Binder design against an SCP2 domain-containing protein

The target is an SCP2 domain-containing protein from unclassified Spirochaetota.

Target sequence: MKFKLLLYILGRKLIKKANSDAEFKKKVSEKNCVVQIKTADNKKGRYYTFSNGTVTSTGGIAQNPAVSLVWKDAKTAFDAMKSGKTMEALQNGSLKLEGDGATALWFAGIAKEAK

Starting minibinder sequence: SKIKEYIKLAEELLKIVEEKGFSKEAESLVKKIIELAKENEDPDIPVFMELLKEQRRNTKKGIRFLKEIIKQLKRRLKQ

Predicted complex (target, then binder):
């Protein structure tokens, strides 16, 4: 599934950059939290754990993330994430934030930088 | 750069929200920021402002969100 693969690749890019770029590692170190990206039906997702500058990536659905980025469905998510249109998706409701919005904005910034 | 202007307006907005909450004064400044962003063809700023407006019933969360907006804008200035 293309959505799951995209989430896996994002995890690899976050981890690689955190291990190779000191300025990026400082930004990653700012929060100790779990950020989840999932579909609204809870069938597809991945969560990223940030702990003292260490990033891990786990397939599946976390129970108590600081924030979930909840996509309407996997196809919509893939198209928007690949084209860099996640802000439009927030505006039109295809993407919703559940939990701590400030953490979601933080995560979006480091994810964009890791690409 | 227009990013400096966004930062100035967002910091002014933060001060207003910290003192008066999401008052009419705060909402007026949000509209000004959106108008400036549309004029400059910056698609992200209006989305940040709409997300901020969703927080207006919880001022503490709104303040946290606005502080993060300012932080992200300052990072863009360094790039």
């Amino acid at each position: 599934m293309k959505f799951k693969l995209l989430l896996y690749i994002l995890g690899r890019k976050l981890i690689k950059k955190a291990n190779s770029d000191a300025e990026f590692k400082k930004k990653v170190s700012e929060k100790n939290c779990v950020v989840q990206i999932k579909t609204a039906d809870n069938k597809k997702g991945r969560y990223y754990t940030f702990s003292n500058g260490t990033v891990t990536s786990t397939g599946g659905i976390a129970q108590n993330p600081a924030v979930s980025l909840v996509w309407k469905d996997a196809k919509t998510a893939f198209d928007a994430m690949k084209s860099g249109k996640t802000m439009e998706a927030l505006q039109n409701g295809s993407l919703k934030l559940e939990g701590d919005g400030a953490t979601a904005l933080w995560f979006a910034g480091i994810a964009k930088e890791a690409k | 750069s227009k990013i400096k202007e966004y930062i100035k307006l967002a910091e002014e907005l933060l001060k207003i929200v910290e003192e008066k909450g999401f008052s009419k004064e705060a909402e007026s400044l949000v509209k000004k920021i959106i108008e400036l962003a549309k004029e400059n063809e910056d698609p992200d700023i209006p989305v940040f402002m709409e997300l901020l407006k969703e927080q207006r019933r919880n001022t503490k969360k709104g303040i946290r969100f606005l502080k993060e907006i300012i932080k992200q804008l300052k990072r863009r200035l360094k790039q």

All structures and binding changes here are computed by a model that judges predicted interfaces, and none is measured.

Design 1. Q: Is the predicted effect of V47L, in binder helix 3, on affinity positive, negative, or null? A: Negative. V47 rests against M87, L90 and Q91 on a target helix, whereas the leucine variant cannot be placed reliably on the target. Leucine is longer and branches differently, so it may fit poorly here, but there are no dependable new contacts to confirm that. The starting sequence remains the working design.

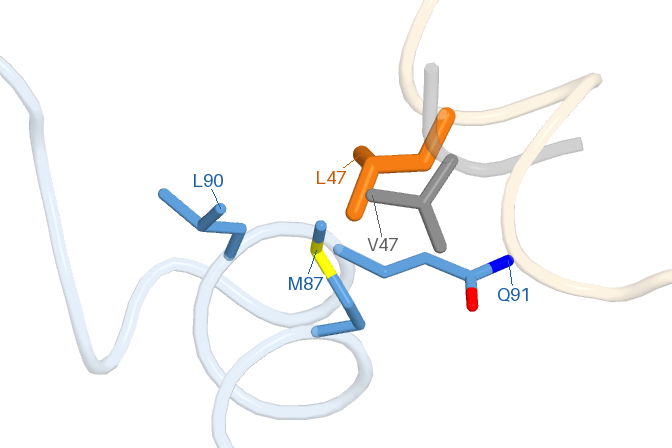
V47L beside target M87, L90 and Q91, with the old side chain gray, the new one orange and target residues blue. Dashes in these pictures mark polar contacts in a single prediction; a bond that most other predictions lack is treated as absent in the text.

Design 2. Q: In predicted binding, is E50Q, in helix 3, an improvement or a regression over the working design? A: An improvement. E50 has no consistent contact with the target, while Q50 brushes target L90 and Q91. A neutral amide probably sits more easily than a charged carboxylate beside this partly nonpolar surface. E50Q is carried forward.

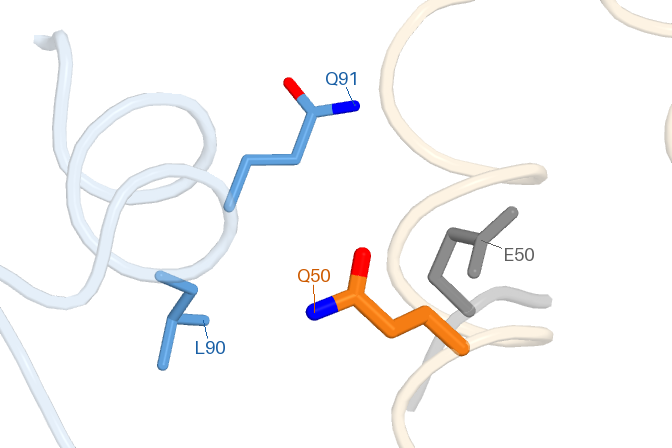
E50Q with target L90 and Q91.

Design 3. Q: Is K61R, in helix 4, a good idea or a bad idea for predicted binding? A: Neither, really; it holds steady. K61 makes no lasting contact, whereas R61 lies against target loop residue G99 and hydrogen-bonds to its backbone. Binder L51 also settles against target L90. Arginine is well suited to bonding with backbone, yet these additions bring no clear benefit, and K61 stays.

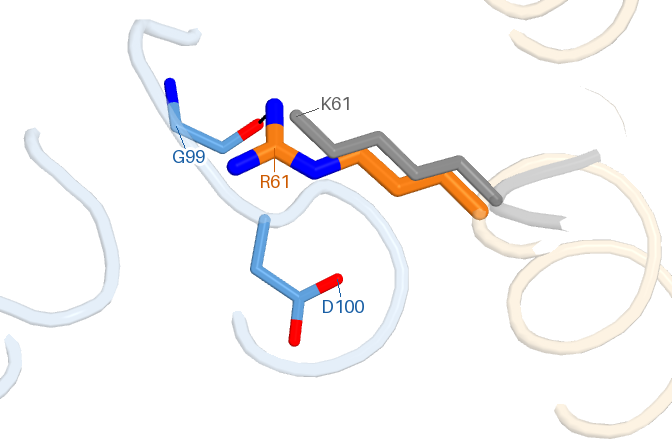
K61R with target G99 and D100.

Design 4. Q: Does L51I, in helix 3, hurt predicted binding? A: No, it helps greatly. L51 only grazes target L90 and L97, while I51 sits firmly against L97, on a strand. Binder Q50 gains a hydrogen bond to the backbone of target L90, and binder Q55 bonds to the backbone of target G99 and G101. Binder R64 also leaves the like-charged target K31. Isoleucine's shape seems to seat the whole helix better, and L51I joins the working design.

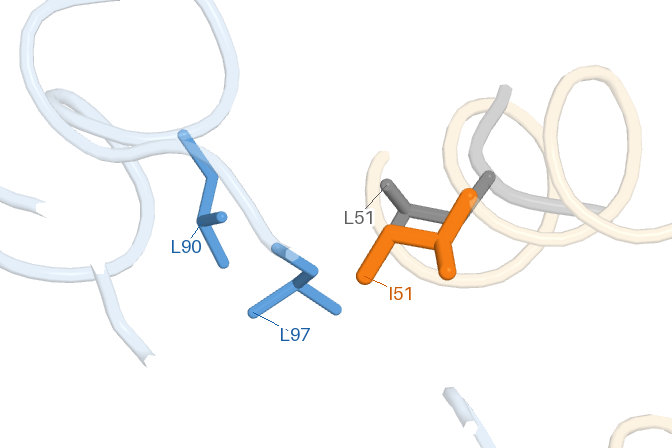
L51I with target L90 and L97.

Design 5. Q: Would you expect R75E, in helix 4, to push affinity up or down? A: Down, by a wide margin in the prediction. R75 lies along target K27 and forms a salt bridge with target E30; E75 merely skims K27. Binder Q55 also loses its hold on target G99 and G101, although binder Q72 gains a hydrogen bond to the backbone of target L105. The cost may come as much from the loss at Q55 as from the broken bridge. R75 stays.

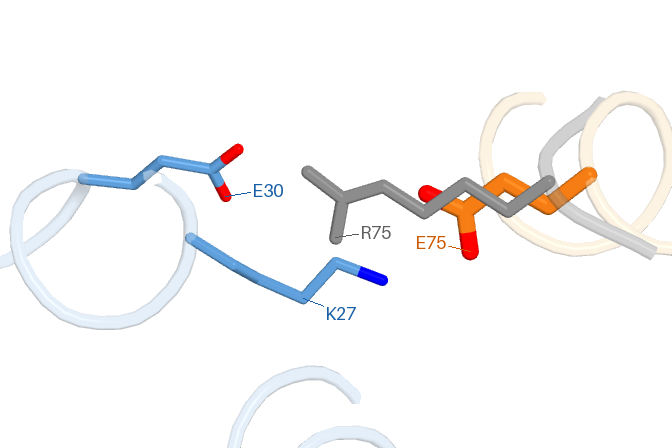
R75E with target K27 and E30.

Design 6. Q: Is the computed effect of V47F, in helix 3, positive, negative, or null? A: Strongly negative. Valine nestles against target M87, L90 and Q91, but with phenylalanine the model finds no trustworthy binding arrangement. The ring may be too bulky for the interface as it is arranged in this working design, which keeps V47.

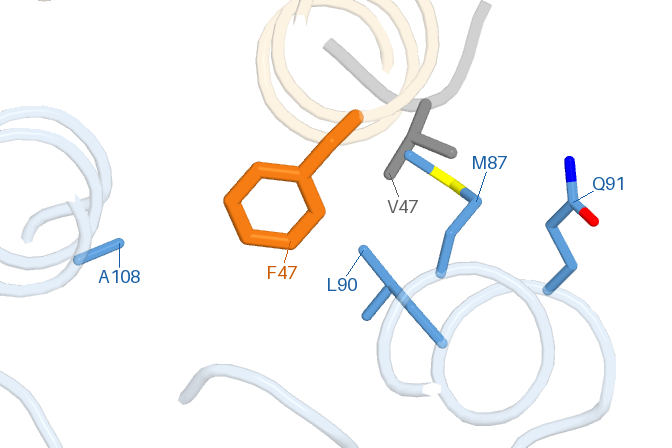
V47F with target M87, L90, Q91 and A108.

Design 7. Q: Is F65V, in helix 4, a predicted improvement or a regression? A: Neither; it performs on par. F65 touches target G101 and L105, and the smaller V65 touches G101 and A102. Binder D44 trades its contact with target M87 for a salt bridge with target K112. Binder P46 and Q50 meet target M87 and L90 respectively, while binder V47 lets go of target L90 and Q91. These gains and losses appear to cancel, and F65 stays.

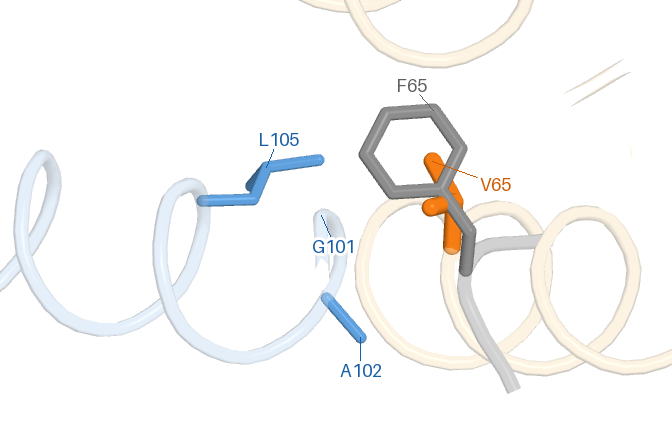
F65V with target G101, A102 and L105.

Design 8. Q: Is K71V, in helix 4, a good or a bad idea for modelled binding? A: A bad idea; it drops sharply. K71 forms a salt bridge with target E30, which a short, uncharged valine cannot replace. Binder Q50 and Q55 lose their bonds to the backbone of target L90 and G99 respectively, binder D44 leaves target M87, and binder R64 again nears target K31. The bridge probably steadies the wider interface, and K71 stays.

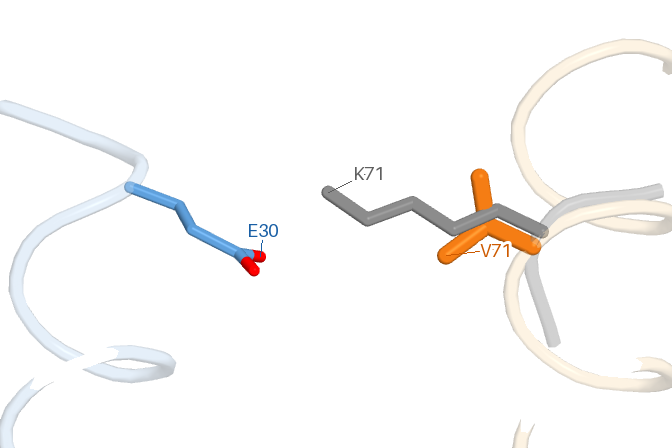
K71V with target E30.

Design 9. Q: Does V47F/I51K/R64A/K71I, spanning helices 3 and 4, hurt predicted binding? A: Yes, severely. The variant has no dependable placement on the target. It alters the valine beside target M87, L90 and Q91, puts a charge where isoleucine meets target L97, and removes the side chains that bridge to target D100 and E30. Any of these could contribute, so no single mutation takes the blame. None is kept.

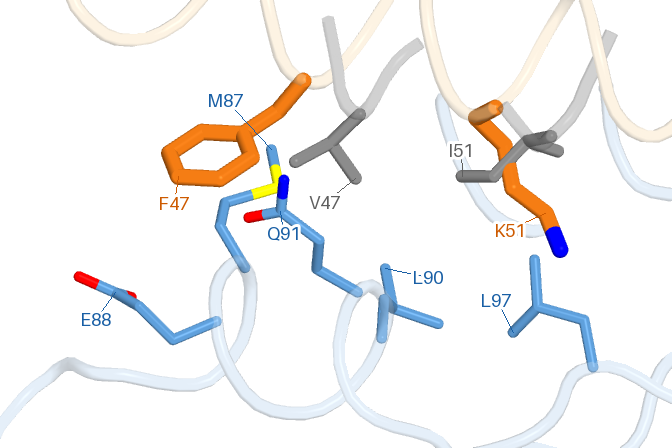
V47F/I51K with target M87, E88, L90, Q91 and L97.

Design 10. Q: Does L66V, in helix 4, move predicted affinity up or down? A: Up. Neither leucine nor valine makes steady contact with the target, so the contacts do not explain the gain. A subtle change in how the binder's own helices fit together is one possibility. L66V is carried forward.

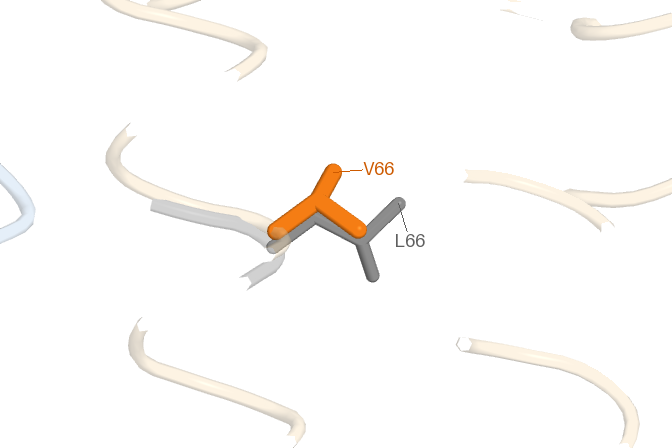
L66V, with no target residue close enough to be drawn.

Design 11. Q: With V66 in place, is the predicted effect of V47F, in helix 3, positive, negative, or null? A: Negative, and large. V47 now contacts target M87 and L90, while F47 holds only M87. Binder F65 picks up target A102, apparently without making up the difference. In these surroundings the ring seems to fit the patch less well than valine, so V47 stays.

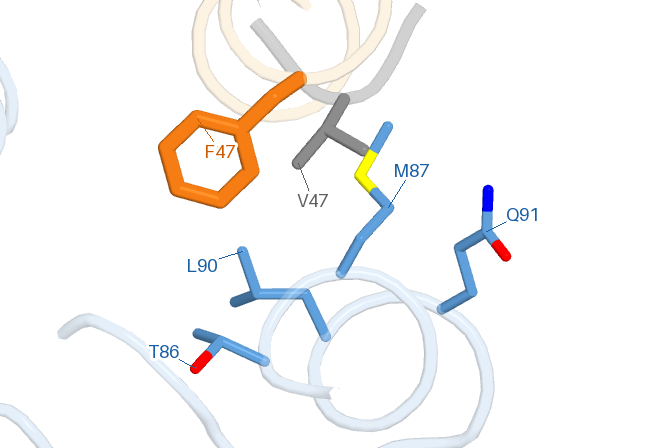
V47F with target T86, M87, L90 and Q91.

Design 12. Q: Is V47F/K53I/K61R/F65V, across helices 3 and 4, a predicted improvement or a regression? A: An improvement. F47 keeps valine's contacts with target M87 and L90 and also reaches A108. R61 hydrogen-bonds to the backbone of target G99, which K61 only skims, and V65 exchanges target L105 for A102 while staying on G101. Position 53 remains out of contact. Binder D44 bridges to target K112, and binder Q50 and I51 lean on target L90 and G101 respectively. Lost are Q50's backbone bond and the contacts of binder F48 with target M87 and binder Q72 with target L105. Since V47F alone fares poorly, the ring's fit probably depends on its companions, but no one mutation can be credited. All four enter the working design.

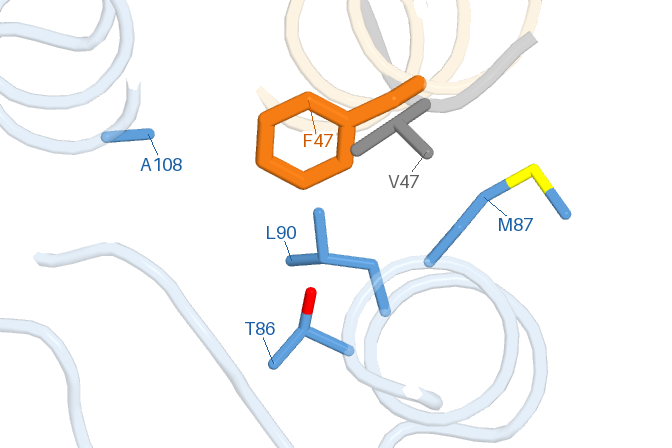
V47F with target T86, M87, L90 and A108, the old binder laid onto the new pose.

Design 13. Q: Is F47L/I51A/E54K/R75L, in helices 3 and 4, a good or a bad idea for computed binding? A: A bad idea; it falls steeply. No reliable complex emerges. The mutations shrink the side chain facing target M87, L90 and A108 and the one facing target L97, G101 and L105. They also reverse a charge beside L97 and remove a salt bridge to target E30. Lost nonpolar contact is a plausible cause, though the effects cannot be separated. The working design is unchanged.

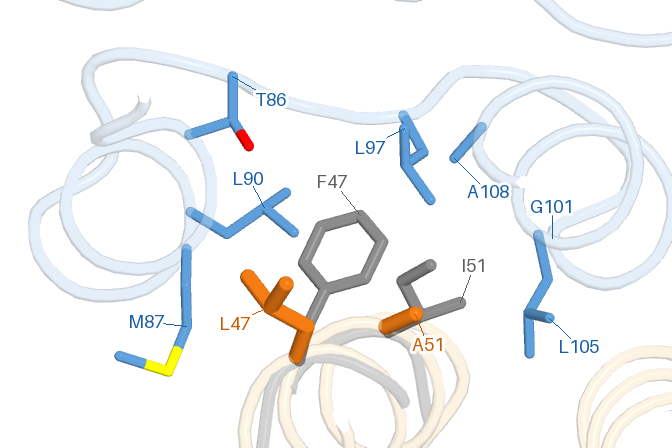
F47L/I51A with target M87, L90, L97, G101, L105 and A108, the variant laid onto the earlier design's pose.

Design 14. Q: Does P46L, in helix 3, hurt predicted binding? A: No, it is essentially unchanged. Proline grazes target M87, while leucine makes fuller contact with it, and binder F47 gains target T86. Leucine suits a methionine neighbor, but this extra contact seems to add little. P46 stays.

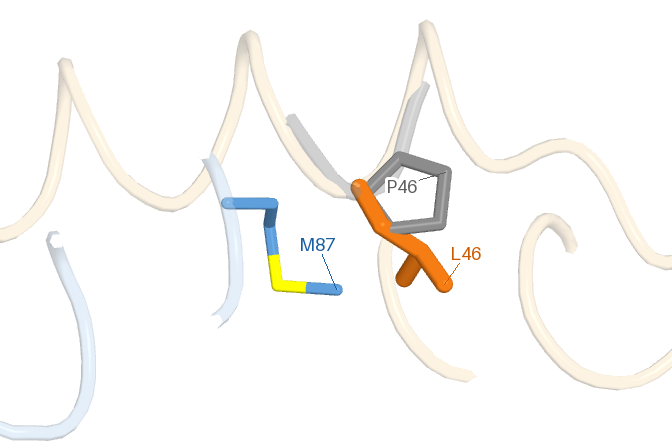
P46L with target M87.

Design 15. Q: Would you expect S28E, in helix 2, to push affinity up or down? A: In neither direction, the model suggests. Serine and glutamate both stay clear of the target, so the added charge presumably has nothing there to attract or repel. S28 stays.

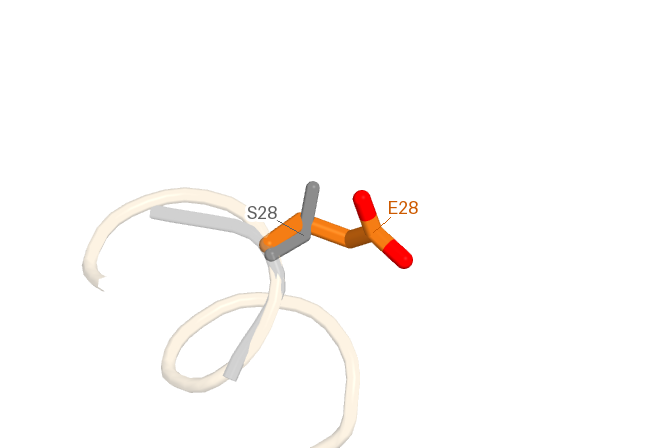
S28E, with no target residue near enough to be drawn.

Design 16. Q: Is the predicted effect of E68D, in helix 4, positive, negative, or null? A: Negative. E68 stretches across A102, L105 and W106 on a target helix, whereas D68 reaches only A102. The charge is the same and aspartate is one carbon shorter, so reach is probably what matters. E68 stays.

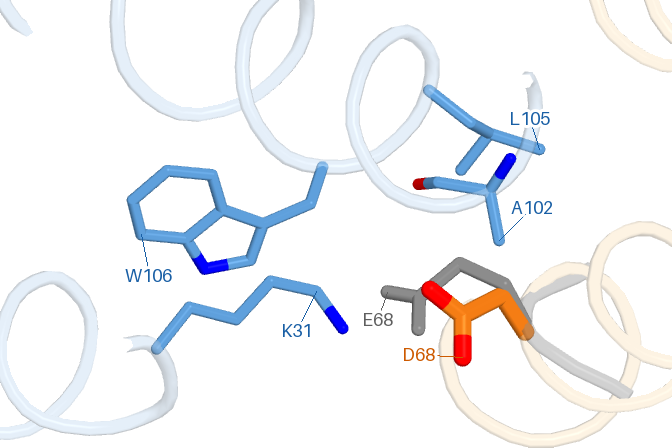
E68D with target K31, A102, L105 and W106.

Design 17. Q: In the present working design, is R75E, in helix 4, a predicted improvement or a regression? A: Neither; it performs on par. R75's contact with target K27 and bridge to target E30 give way to a like-charge encounter with E30. Binder F47 gains target L105, binder I51 shifts from L105 to target L90, and binder Q72 bonds to the L105 backbone. Unlike in design 5, binder Q55 keeps its bonds, which may be why the reversal is tolerated here. R75 stays.

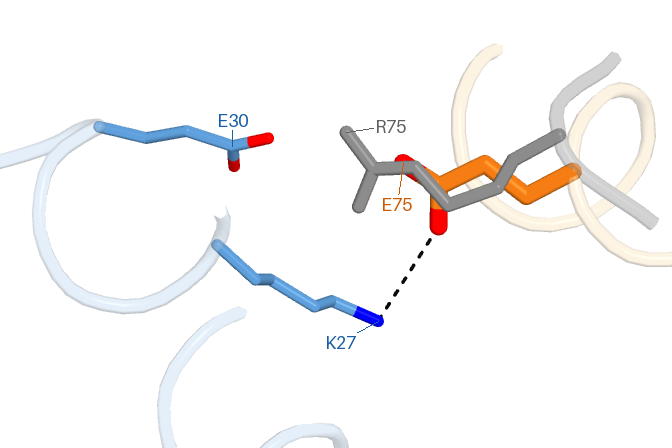
R75E with target K27 and E30.

Design 18. Q: Is Q55G, in helix 3, a good or a bad idea for predicted binding? A: A bad idea; it drops a long way. Q55 hydrogen-bonds to the backbone of target G99 and G101 and rests against G101. Glycine does none of this and may also loosen the binder's helix. New contacts from binder F47 to target T86 and binder Q72 to target L105 do not appear to compensate. Q55 stays.

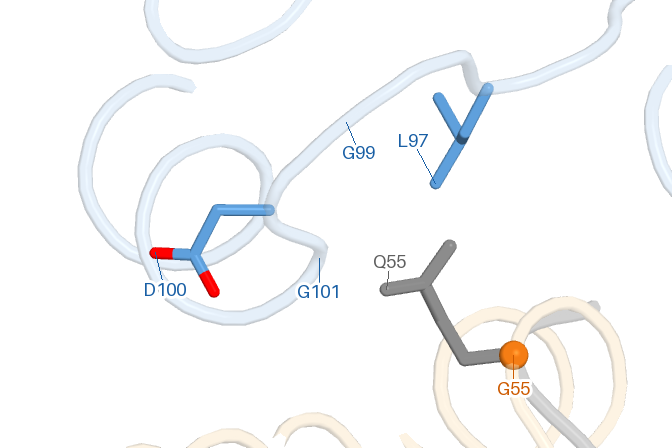
Q55G with target L97, G99, D100 and G101.

Design 19. Q: Does E54M, in helix 3, hurt modelled binding? A: No, it stays about the same. E54 lies against target L97, while methionine spreads over L90, K96 and L97, and binder F47 gains target L105. A flexible nonpolar side chain suits this surface, but the wider contact brings no clear advantage. E54 stays.

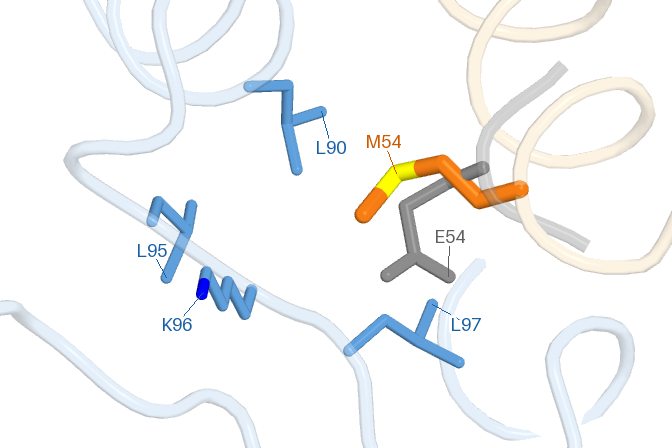
E54M with target L90, L95, K96 and L97.

The best overall is design 12, which carries V47F/E50Q/L51I/K53I/K61R/F65V/L66V relative to the start. It is predicted to bind far better than the starting sequence, with a confidently modelled interface.

Final sequence: SKIKEYIKLAEELLKIVEEKGFSKEAESLVKKIIELAKENEDPDIPFFMQILIEQRRNTKRGIRVVKEIIKQLKRRLKQ

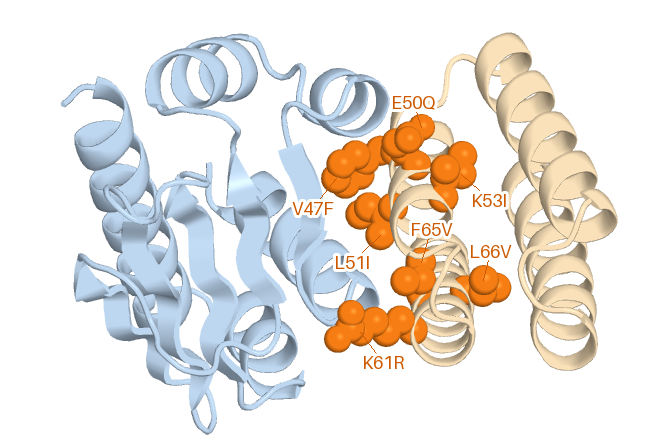
The whole final complex, with the target pale blue, the binder pale orange and side chains that differ from the start as orange spheres.

The predictions favor a binder whose helices 3 and 4 cover the target's nonpolar surface around M87, L90, L97 and L105, with polar anchors alongside. On helix 3, they favor isoleucine at 51 against target L97, neutral glutamine at 50 beside target L90 and Q91, and glutamine at 55 to bond with the backbone of target G99 and G101. Position 47 needs a nonpolar side chain matched to its surroundings: valine fares best among single changes, and phenylalanine is favored only in the company of I53, R61 and V65.

On helix 4, the predictions favor the reach of glutamate at 68 across target A102, L105 and W106, and lysine at 71 to pair with target E30. Binder R75 also pairs with E30, though its importance depends on the rest of the sequence. Valine at 66 helps without touching the target. Salt bridges from binder D44 to target K112 and binder R64 to target D100 complete the modelled interface, but neither position is tested alone.

The changes to avoid, by these predictions, are removing the side chain at 55, shortening it at 68, replacing the lysine at 71 with a short nonpolar residue, and enlarging V47 on its own. Extra contact alone, as at positions 46, 54 and 61, brings no clear predicted gain.